# Refining a Nanobody Against a STAS-like Domain, One Candidate at a Time

The target is the STAS-like domain-containing protein from *Clostridioides difficile*.

Target sequence: MWKIFRNKTIRKKIRTDIINSIKKGEKVIFDFNGVSIISNSFADECFGKILEEMELQTLVNNTEFKDTNDNIRIIIKSVLRKY

Starting nanobody, the binder, numbered sequentially: QVQLQESGGGLVQAGGSLRLSCAASGSDFSLSAMGWYRQAPGKEREFVAGIRWGDRTKYADSVKGRFTISRDNAKNTVYLQMNSLKPEDTAVYYCAVILLPLNVDLLGREAEYDYWGQGTQVTVSS

Backbone model:
Amino acid sequence: MWKIFRNKTIRKKIRTDIINSIKKGEKVIFDFNGVSIISNSFADECFGKILEEMELQTLVNNTEFKDTNDNIRIIIKSVLRKY
Amino acid sequence: QVQLQESGGGLVQAGGSLRLSCAASGSDFSLSAMGWYRQAPGKEREFVAGIRWGDRTKYADSVKGRFTISRDNAKNTVYLQMNSLKPEDTAVYYCAVILLPLNVDLLGREAEYDYWGQGTQVTVSS
């Protein structure tokens, strides 16, 4: 079964929530349970564009991407490396 | 291009200690996970220990309490302190790197490692 996050408004809101949580000193877990595929644009809107607001080290040290498959990790890594 | 060079292997008596080092070159490793794997003759390569952030570690059950992984980011070096060594610890020990470790659970997944060292022999005599 395929789950894809496709709404840009939802993507922007999720990014804002992530940034605010990290600024509060919270650890953020992204749970990909039941998610088989994501798009590059979804990953960029949710995770990549955070790097316009903080350093890669800050993001990586305060987040975990749980239950990802290999393809999802490739996409997320590719998106994060662009910045 | 990342290059990994292990050192510190050798022959040691059972009950003894060794400290392995793995020096990395070619890029910034502050965001990487580093791990140790080992392969005994005729056996599959197996996970030993991994480290993601300074104190975010994972160990194989067979080495918990005896081995300690650590890293020095200024030197781009990971260490494996091996205490209370047993003959079954005899193997070639490989250093490996994951460049963007998105989860600590990935430290035990061999396929996630992007670069591998040449290996260093550890022999524990009885």

Every structure and every binding outcome described here is computed from predicted structures; none has been measured.

## 1. Leu102Gly

The first edit, Leu102Gly, falls in CDR3, the binder's third variable loop. The candidate ranks lower than the parent, which is the best design so far and here the starting one. In the parent, Leu102 lies against target residues Phe65, Arg73, Ile76 and Lys77, and its backbone hydrogen-bonds with the backbone of Phe65. With glycine, the prediction settles on no trustworthy placement, so no new contacts can be read. Glycine has no side chain to cover this largely greasy patch, which probably matters. The parent stays as it was.

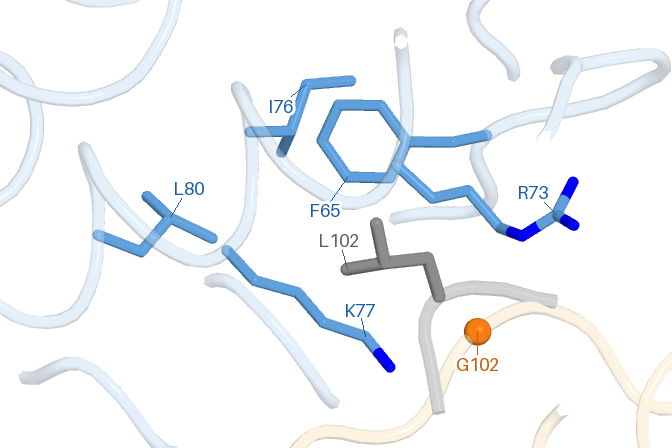
Close-up of Leu102Gly laid onto the earlier design's pose, with the old side chain gray, the new one orange and target residues Phe65, Arg73, Ile76, Lys77 and Leu80 blue. Here and below, any dashes link polar atoms that lie close in one sampled model; a bond that most other predictions lack is treated as absent in the text.

## 2. Leu106Asp

Leu106Asp, also in CDR3, ranks higher than the parent and is carried forward. Leu106 rests against target Arg73, while Asp106 only grazes it. Elsewhere, the binder's Trp53 picks up target Trp2 and Lys27 but gives up a hydrogen bond to Asn61, and the binder's Arg56 now reaches Trp2. A negative charge near the positive Arg73 is a plausible benefit, though no salt bridge appears in this model.

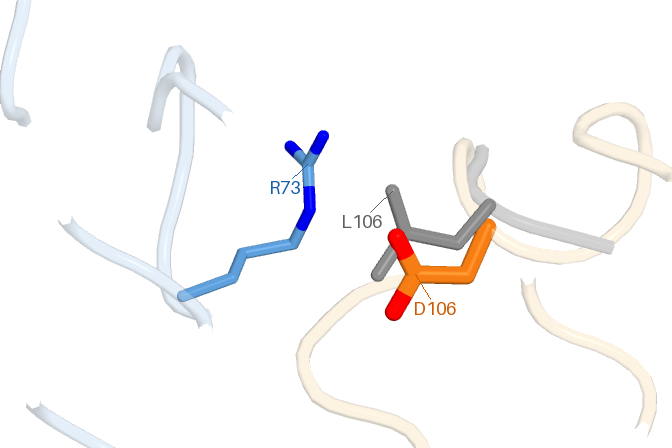
Close-up of Leu106Asp beside target Arg73.

## 3. Arg52Ser and Arg56Ser

Two CDR2 edits come together here, Arg52Ser and Arg56Ser, and the candidate ranks far lower. In the parent, both arginines form salt bridges with target Glu64. Arg52 also hydrogen-bonds to the backbone of Val60 and Thr63, and Arg56 sits against Trp2. The edited complex has no reliable predicted pose. Serine carries no charge to pair with Glu64, a likely part of the loss, but the pair does not show which arginine matters more. The parent is unchanged.

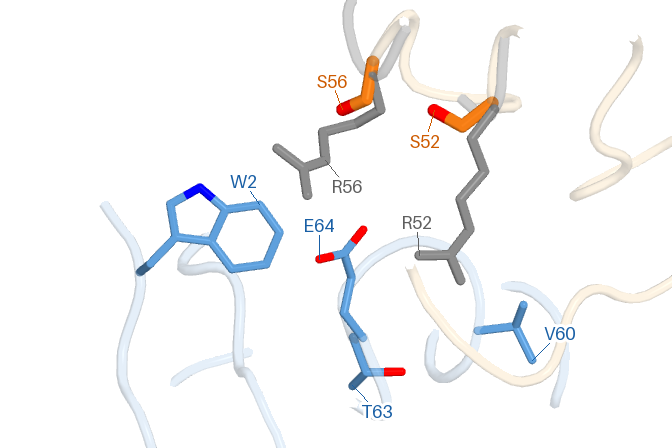
Close-up of Arg52Ser and Arg56Ser laid onto the earlier design's pose, with target residues Trp2, Val60, Thr63 and Glu64.

## 4. Leu102Tyr

With Leu102Tyr, CDR3 position 102 receives a large aromatic residue, and the candidate ranks far lower than the parent. Leu102 still holds its place against target Phe65, Arg73, Ile76 and Lys77 in the parent. For tyrosine, the model finds no dependable binding arrangement. The side chain is bulkier than leucine and carries a polar hydroxyl, and either trait may suit this patch poorly. Leu102 is kept.

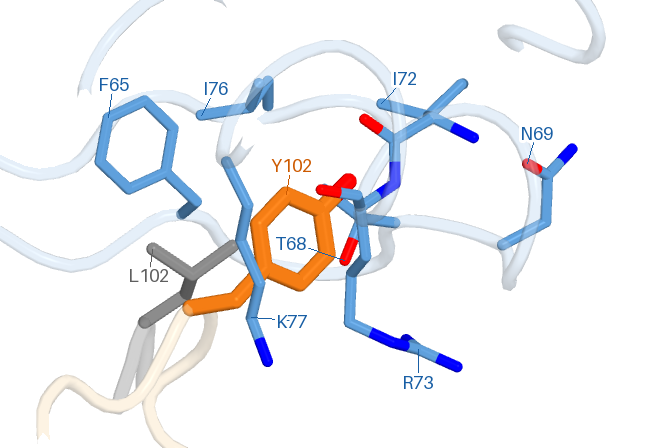
Close-up of Leu102Tyr laid onto the earlier design's pose, with target residues Phe65, Thr68, Asn69, Ile72, Arg73, Ile76 and Lys77.

## 5. Arg109Asp

Arg109Asp reverses a charge in CDR3, and the candidate ranks lower. The parent's Arg109 pairs with target Asp70 in a salt bridge, despite lying against the like-charged Arg73. Asp109 keeps no steady contact with the target, and the binder's Trp53 loses Trp2 and Lys27. The likely reason is that an acid cannot form the opposite-charge pair with Asp70. Arg109 remains in the parent.

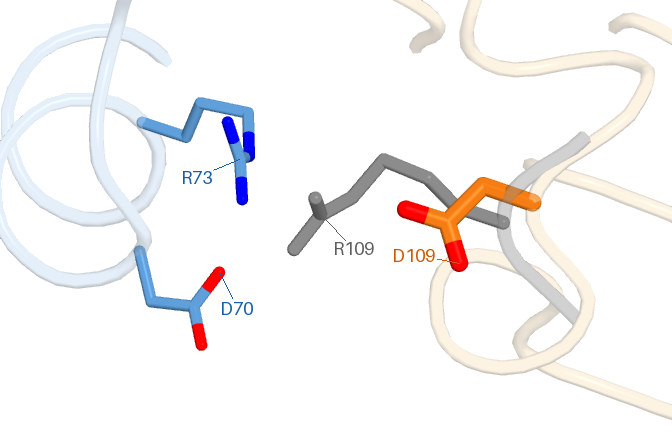
Close-up of Arg109Asp with target residues Asp70 and Arg73.

## 6. Glu112Ser

At the far end of CDR3, Glu112Ser removes a negative charge, and the result ranks far lower than the parent. Glu112 forms salt bridges with target Arg73 and Lys77, although Asp70 lies nearby with the same charge. Ser112 touches the two basic residues only lightly. Further off, Arg52 loses its hydrogen bonds to the backbone of Val60 and Thr63. Losing the acid that answers two positive charges is the probable cause. Glu112 stays.

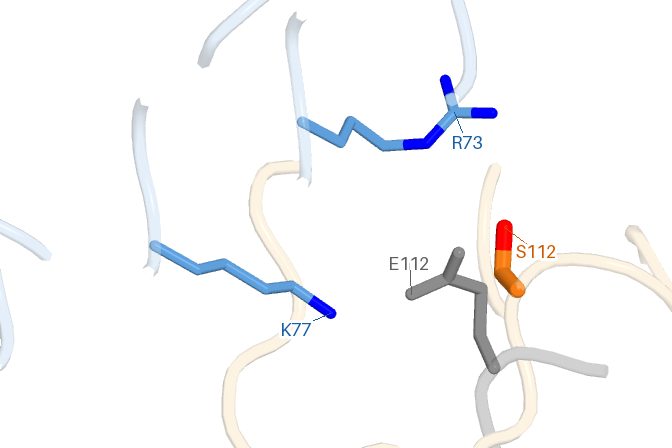
Close-up of Glu112Ser with target residues Arg73 and Lys77.

## 7. Asn103Thr

Asn103Thr exchanges one small polar CDR3 residue for another, and the candidate ranks level with the parent. Asn103 touches target Glu64 and its side chain hydrogen-bonds to the backbone of Phe65; Thr103 hydrogen-bonds to Glu64 instead. Nearby, the binder's Leu100 trades Val60 for Leu80. One polar contact seems to stand in for another. With no gain, the edit is not carried forward.

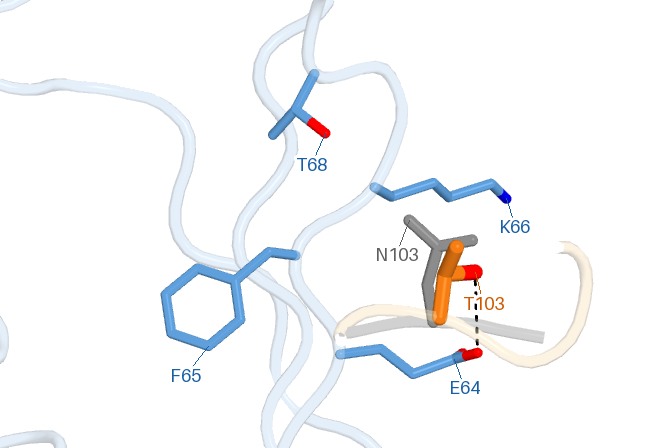
Close-up of Asn103Thr with target residues Glu64, Phe65, Lys66 and Thr68.

## 8. Leu31Thr

Leu31Thr, in CDR1, ranks higher than its parent and joins Asp106 in the new one. Leu31 meets only target Val60, whereas Thr31 touches Leu56, Gln57 and Val60. The backbone of Leu100 also gains a hydrogen bond to Lys77, while Asn103 loses its contact with Glu64. A smaller, more polar side chain may simply suit this mixed surface, which includes the polar Gln57.

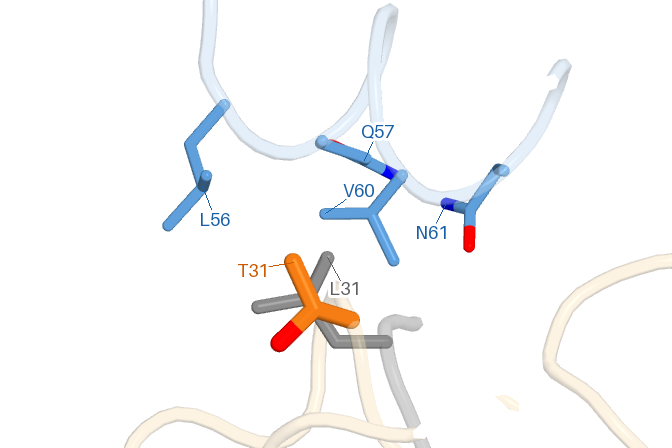
Close-up of Leu31Thr with target residues Leu56, Gln57, Val60 and Asn61.

## 9. Leu100Phe and Asn103Val

This candidate combines two CDR3 edits, Leu100Phe and Asn103Val, and ranks far lower. In the parent, Leu100 nestles against target Val60, Lys77 and Arg81, with a backbone hydrogen bond to Lys77, while the side chain of Asn103 hydrogen-bonds to the backbone of Phe65. No convincing pose emerges for the double edit. Valine cannot make Asn103's side-chain hydrogen bond, and phenylalanine is bulkier than leucine, but the blame cannot be divided. Neither edit is kept.

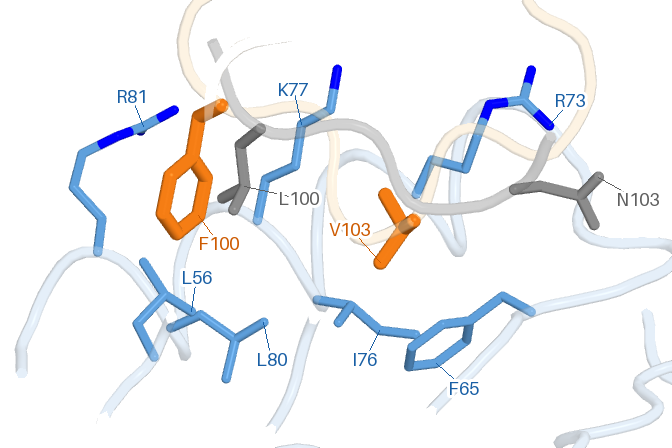
Close-up of Leu100Phe and Asn103Val with target residues Leu56, Phe65, Arg73, Ile76, Lys77, Leu80 and Arg81.

## 10. Ser30Leu and Arg109Trp

Ser30Leu in CDR1 is paired with Arg109Trp in CDR3, and together they rank far lower than the parent. Ser30 touches target Gln57 and makes a backbone hydrogen bond to Asn61; Arg109 now sits near Arg73, with no salt bridge to Asp70 in this parent. The edited model gives no pose worth interpreting. Both edits put greasy bulk where a polar or charged residue stood, which may be unfavorable, but their effects cannot be separated. The parent is retained.

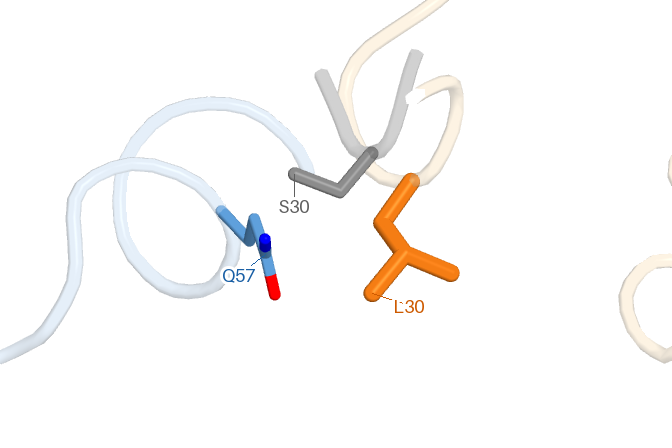
Close-up of Ser30Leu with target residue Gln57.

## 11. Asn103Gln

Asn103Gln keeps the amide but lengthens the side chain, and the candidate ranks lower. Gln103 lies against target Phe65 without the parent's hydrogen bond to that residue's backbone. Leu100 gains Leu56, and Ser30 loses Gln57. The missing bond alone is a weak explanation, since Thr103 also lacked it and ranked level. The extra length may be what fits poorly. Asn103 stays.

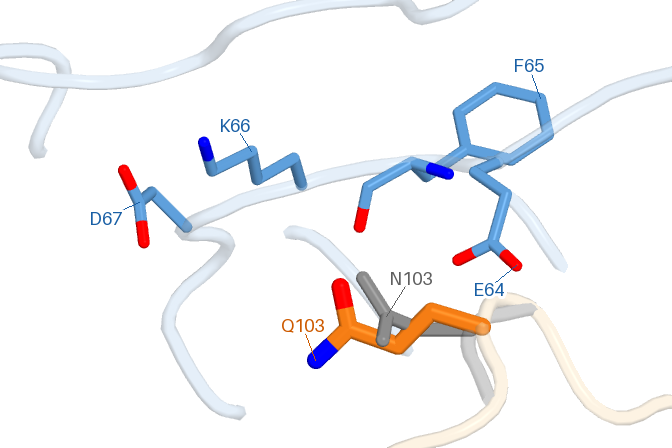
Close-up of Asn103Gln with target residues Glu64, Phe65, Lys66 and Asp67.

## 12. Leu102Asp

Leu102Asp puts a negative charge at CDR3 position 102, and the candidate ranks far lower than the parent. The leucine's contacts with target Phe65, Arg73, Ile76 and Lys77 have no readable replacement, because the predicted pose is not reliable. Although Arg73 and Lys77 are positive, a charged side chain is probably a poor partner for Phe65 and Ile76. The parent keeps Leu102.

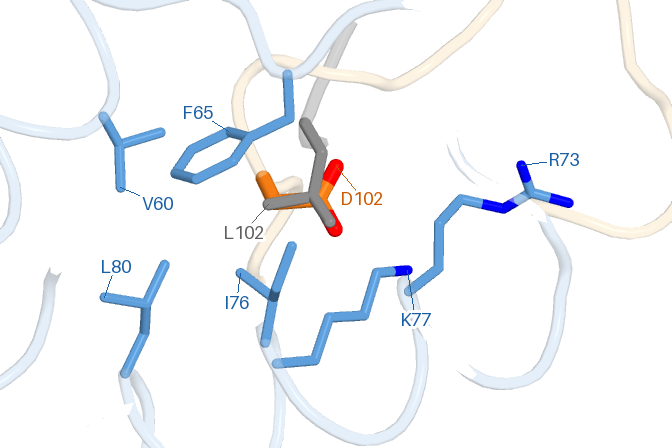
Close-up of Leu102Asp laid onto the earlier design's pose, with target residues Val60, Phe65, Arg73, Ile76, Lys77 and Leu80.

## 13. Val104Pro

Val104Pro changes the CDR3 backbone as well as a side chain, and the candidate ranks lower. Both residues touch target Glu64, but the parent's backbone hydrogen bond to Glu64 disappears. Ser30 also loses its contacts with Gln57 and Asn61, and Arg52 its bond to the backbone of Thr63. Proline is stiffer and less able to form backbone hydrogen bonds, a likely source of the trouble. Val104 is retained.

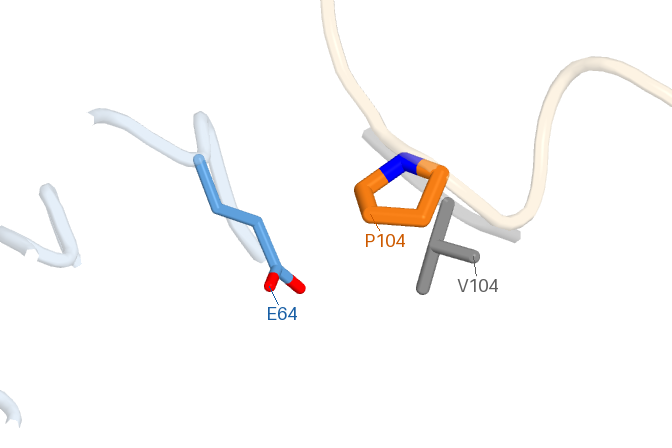
Close-up of Val104Pro with target residue Glu64.

## 14. Leu100Trp

Tested alone, Leu100Trp ranks far lower than the parent. Trp100 gains target Leu56 and keeps Val60 and Arg81, but loses both its contact with Lys77 and the backbone hydrogen bond there. Asp106 even gains a salt bridge with Arg73, without rescuing the candidate. Tryptophan's bulk probably fits badly where leucine sits. Leu100 stays in the parent.

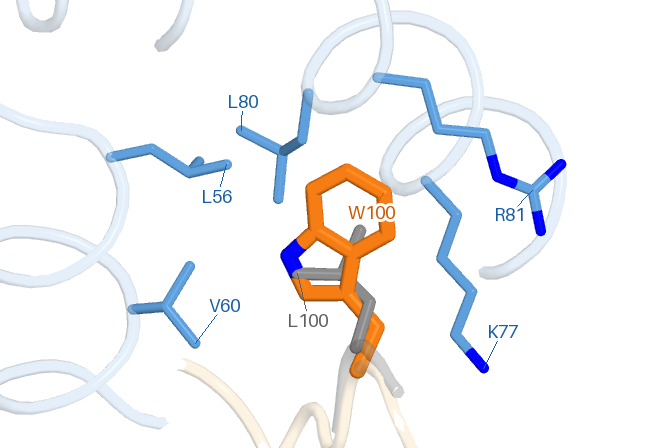
Close-up of Leu100Trp with target residues Leu56, Val60, Lys77, Leu80 and Arg81.

## 15. Ser30Lys

Ser30Lys adds a long, positive side chain to CDR1, and the candidate ranks the same as the parent, near enough. Its contacts do not change: residue 30 still touches target Gln57 and makes a backbone hydrogen bond to Asn61. The added charge appears to find no partner on the target. Ser30 is kept.

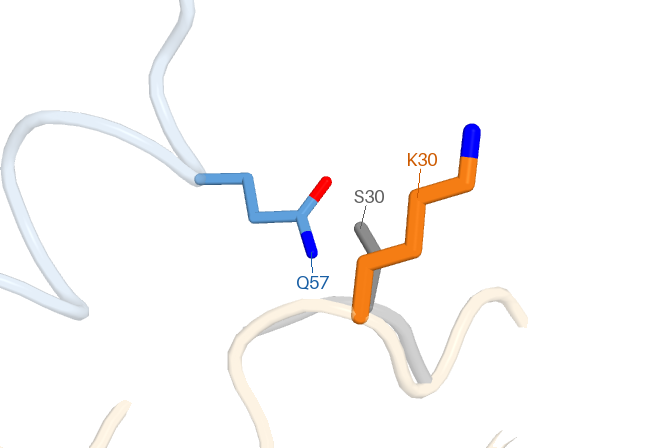
Close-up of Ser30Lys with target residue Gln57.

## 16. Arg109Lys

Arg109Lys swaps one positive CDR3 residue for another, with no real change in rank. Either side chain sits near target Arg73, a like charge, and no other contact shifts. Keeping the positive charge probably explains the similarity. The parent continues with Arg109.

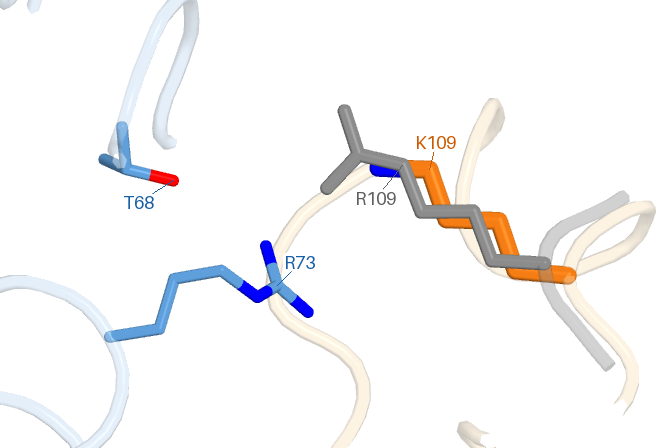
Close-up of Arg109Lys with target residues Thr68 and Arg73.

## 17. Ile98Val and Leu102Phe

Two more CDR3 edits, Ile98Val and Leu102Phe, arrive together and rank far lower than the parent. Val98, like Ile98, only brushes target Lys77. Phe102 retains every listed contact of Leu102, including the backbone pairing with Phe65, so the contacts at the edited positions do not explain the drop. Nearby, Leu100 loses its backbone hydrogen bond to Lys77, and Val104 loses Glu64. The larger phenylalanine may disturb its neighbors, but the pair leaves this unproven. Neither edit advances.

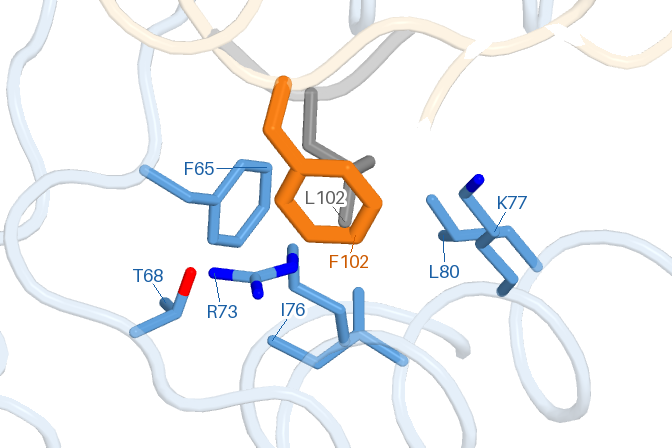
Close-up of Leu102Phe with target residues Phe65, Thr68, Arg73, Ile76, Lys77 and Leu80.

## 18. Pro101Val and Asn103Gly

Pro101Val and Asn103Gly both alter the CDR3 backbone's freedom, and the candidate ranks far higher, so both edits enter the parent. Val101 skims target Val60 much as Pro101 did. Gly103 gives up the side-chain hydrogen bond to the backbone of Phe65 and only lightly meets Glu64 and Phe65. Meanwhile Asp106 gains a salt bridge with Arg73, and Glu112 now rests against that residue, though Asp105 comes near the like-charged Asp67. Removing a proline and adding a glycine may let the loop settle better. The contacts do not fully account for so large a gain, nor show which edit drives it.

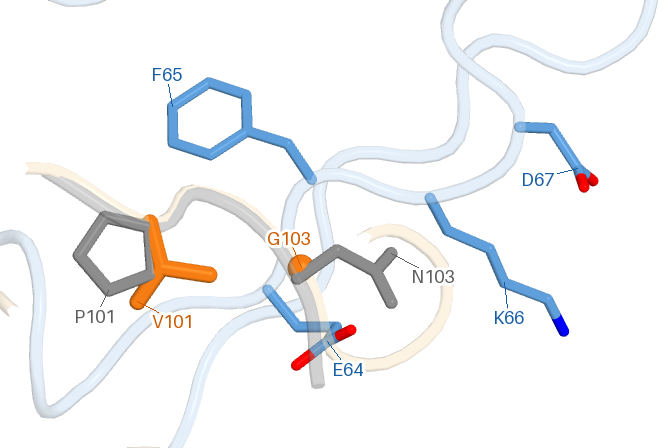
Close-up of Asn103Gly and Pro101Val with target residues Glu64, Phe65, Lys66 and Asp67.

## 19. Leu100Tyr and Glu112Tyr

Leu100Tyr and Glu112Tyr place two tyrosines in CDR3, and the candidate ranks far lower. Tyr100 keeps its backbone hydrogen bond to target Lys77 but exchanges Val60 and Arg81 for Leu56. Tyr112 hydrogen-bonds to Asp70 and touches Arg73, yet the salt bridges with Arg73 and Lys77 are gone. Tyrosine's lack of a negative charge at 112 is a likely contributor, though the two effects remain entangled. The parent is unchanged.

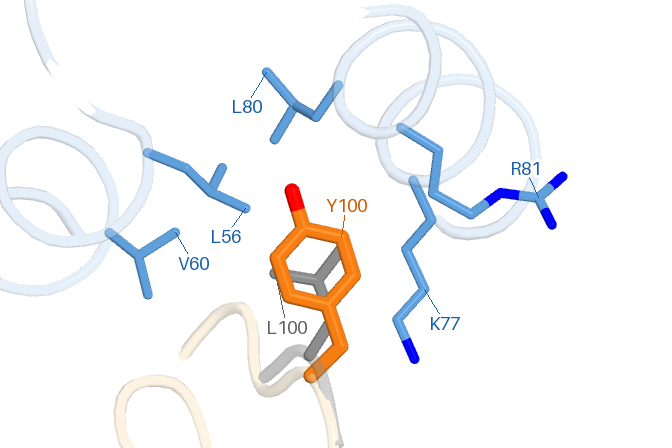
Close-up of Leu100Tyr with target residues Leu56, Val60, Lys77, Leu80 and Arg81.

## The final design

The best design carries Leu31Thr, Pro101Val, Asn103Gly and Leu106Asp, and ranks far higher than the starting nanobody in predicted binding.

Final nanobody: QVQLQESGGGLVQAGGSLRLSCAASGSDFSTSAMGWYRQAPGKEREFVAGIRWGDRTKYADSVKGRFTISRDNAKNTVYLQMNSLKPEDTAVYYCAVILLVLGVDDLGREAEYDYWGQGTQVTVSS

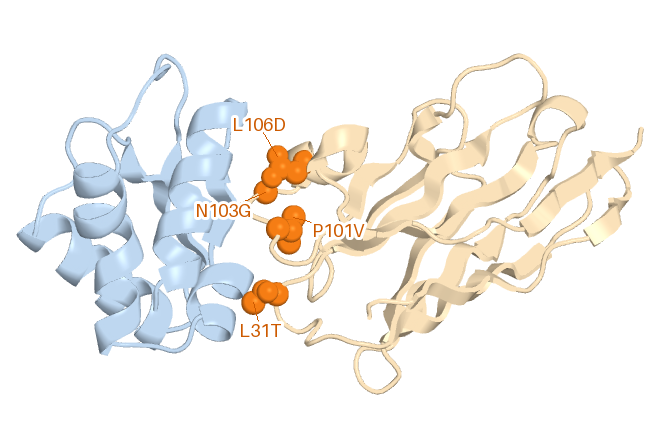
The whole final complex, with the target pale blue, the binder pale orange and the side chains that differ from the start shown as orange spheres.

## What this target wants from a binder

The predictions favor leucine at binder position 102, against target Phe65, Arg73, Ile76 and Lys77. Glycine, tyrosine and aspartate each rank lower there, as does phenylalanine when paired with Ile98Val. Leucine is also favored at 100: tryptophan alone ranks far lower, and phenylalanine and tyrosine do so in pairs.

Charge needs matching. Glu112 answers target Arg73 and Lys77, and removing its charge is costly in the predictions. Asp106 suits the same basic area better than leucine. Position 109 accepts arginine or lysine but not aspartate. Arg52 and Arg56 pair with target Glu64 and are best kept, although they were only replaced together.

In CDR1, threonine is preferred to leucine at 31, while serine and lysine do equally well at 30. In CDR3, proline is best avoided at 104. Position 103 tolerates asparagine or threonine, but not the longer glutamine. Glycine there belongs to the strongest combination, with valine at 101, and how the two share that gain remains open.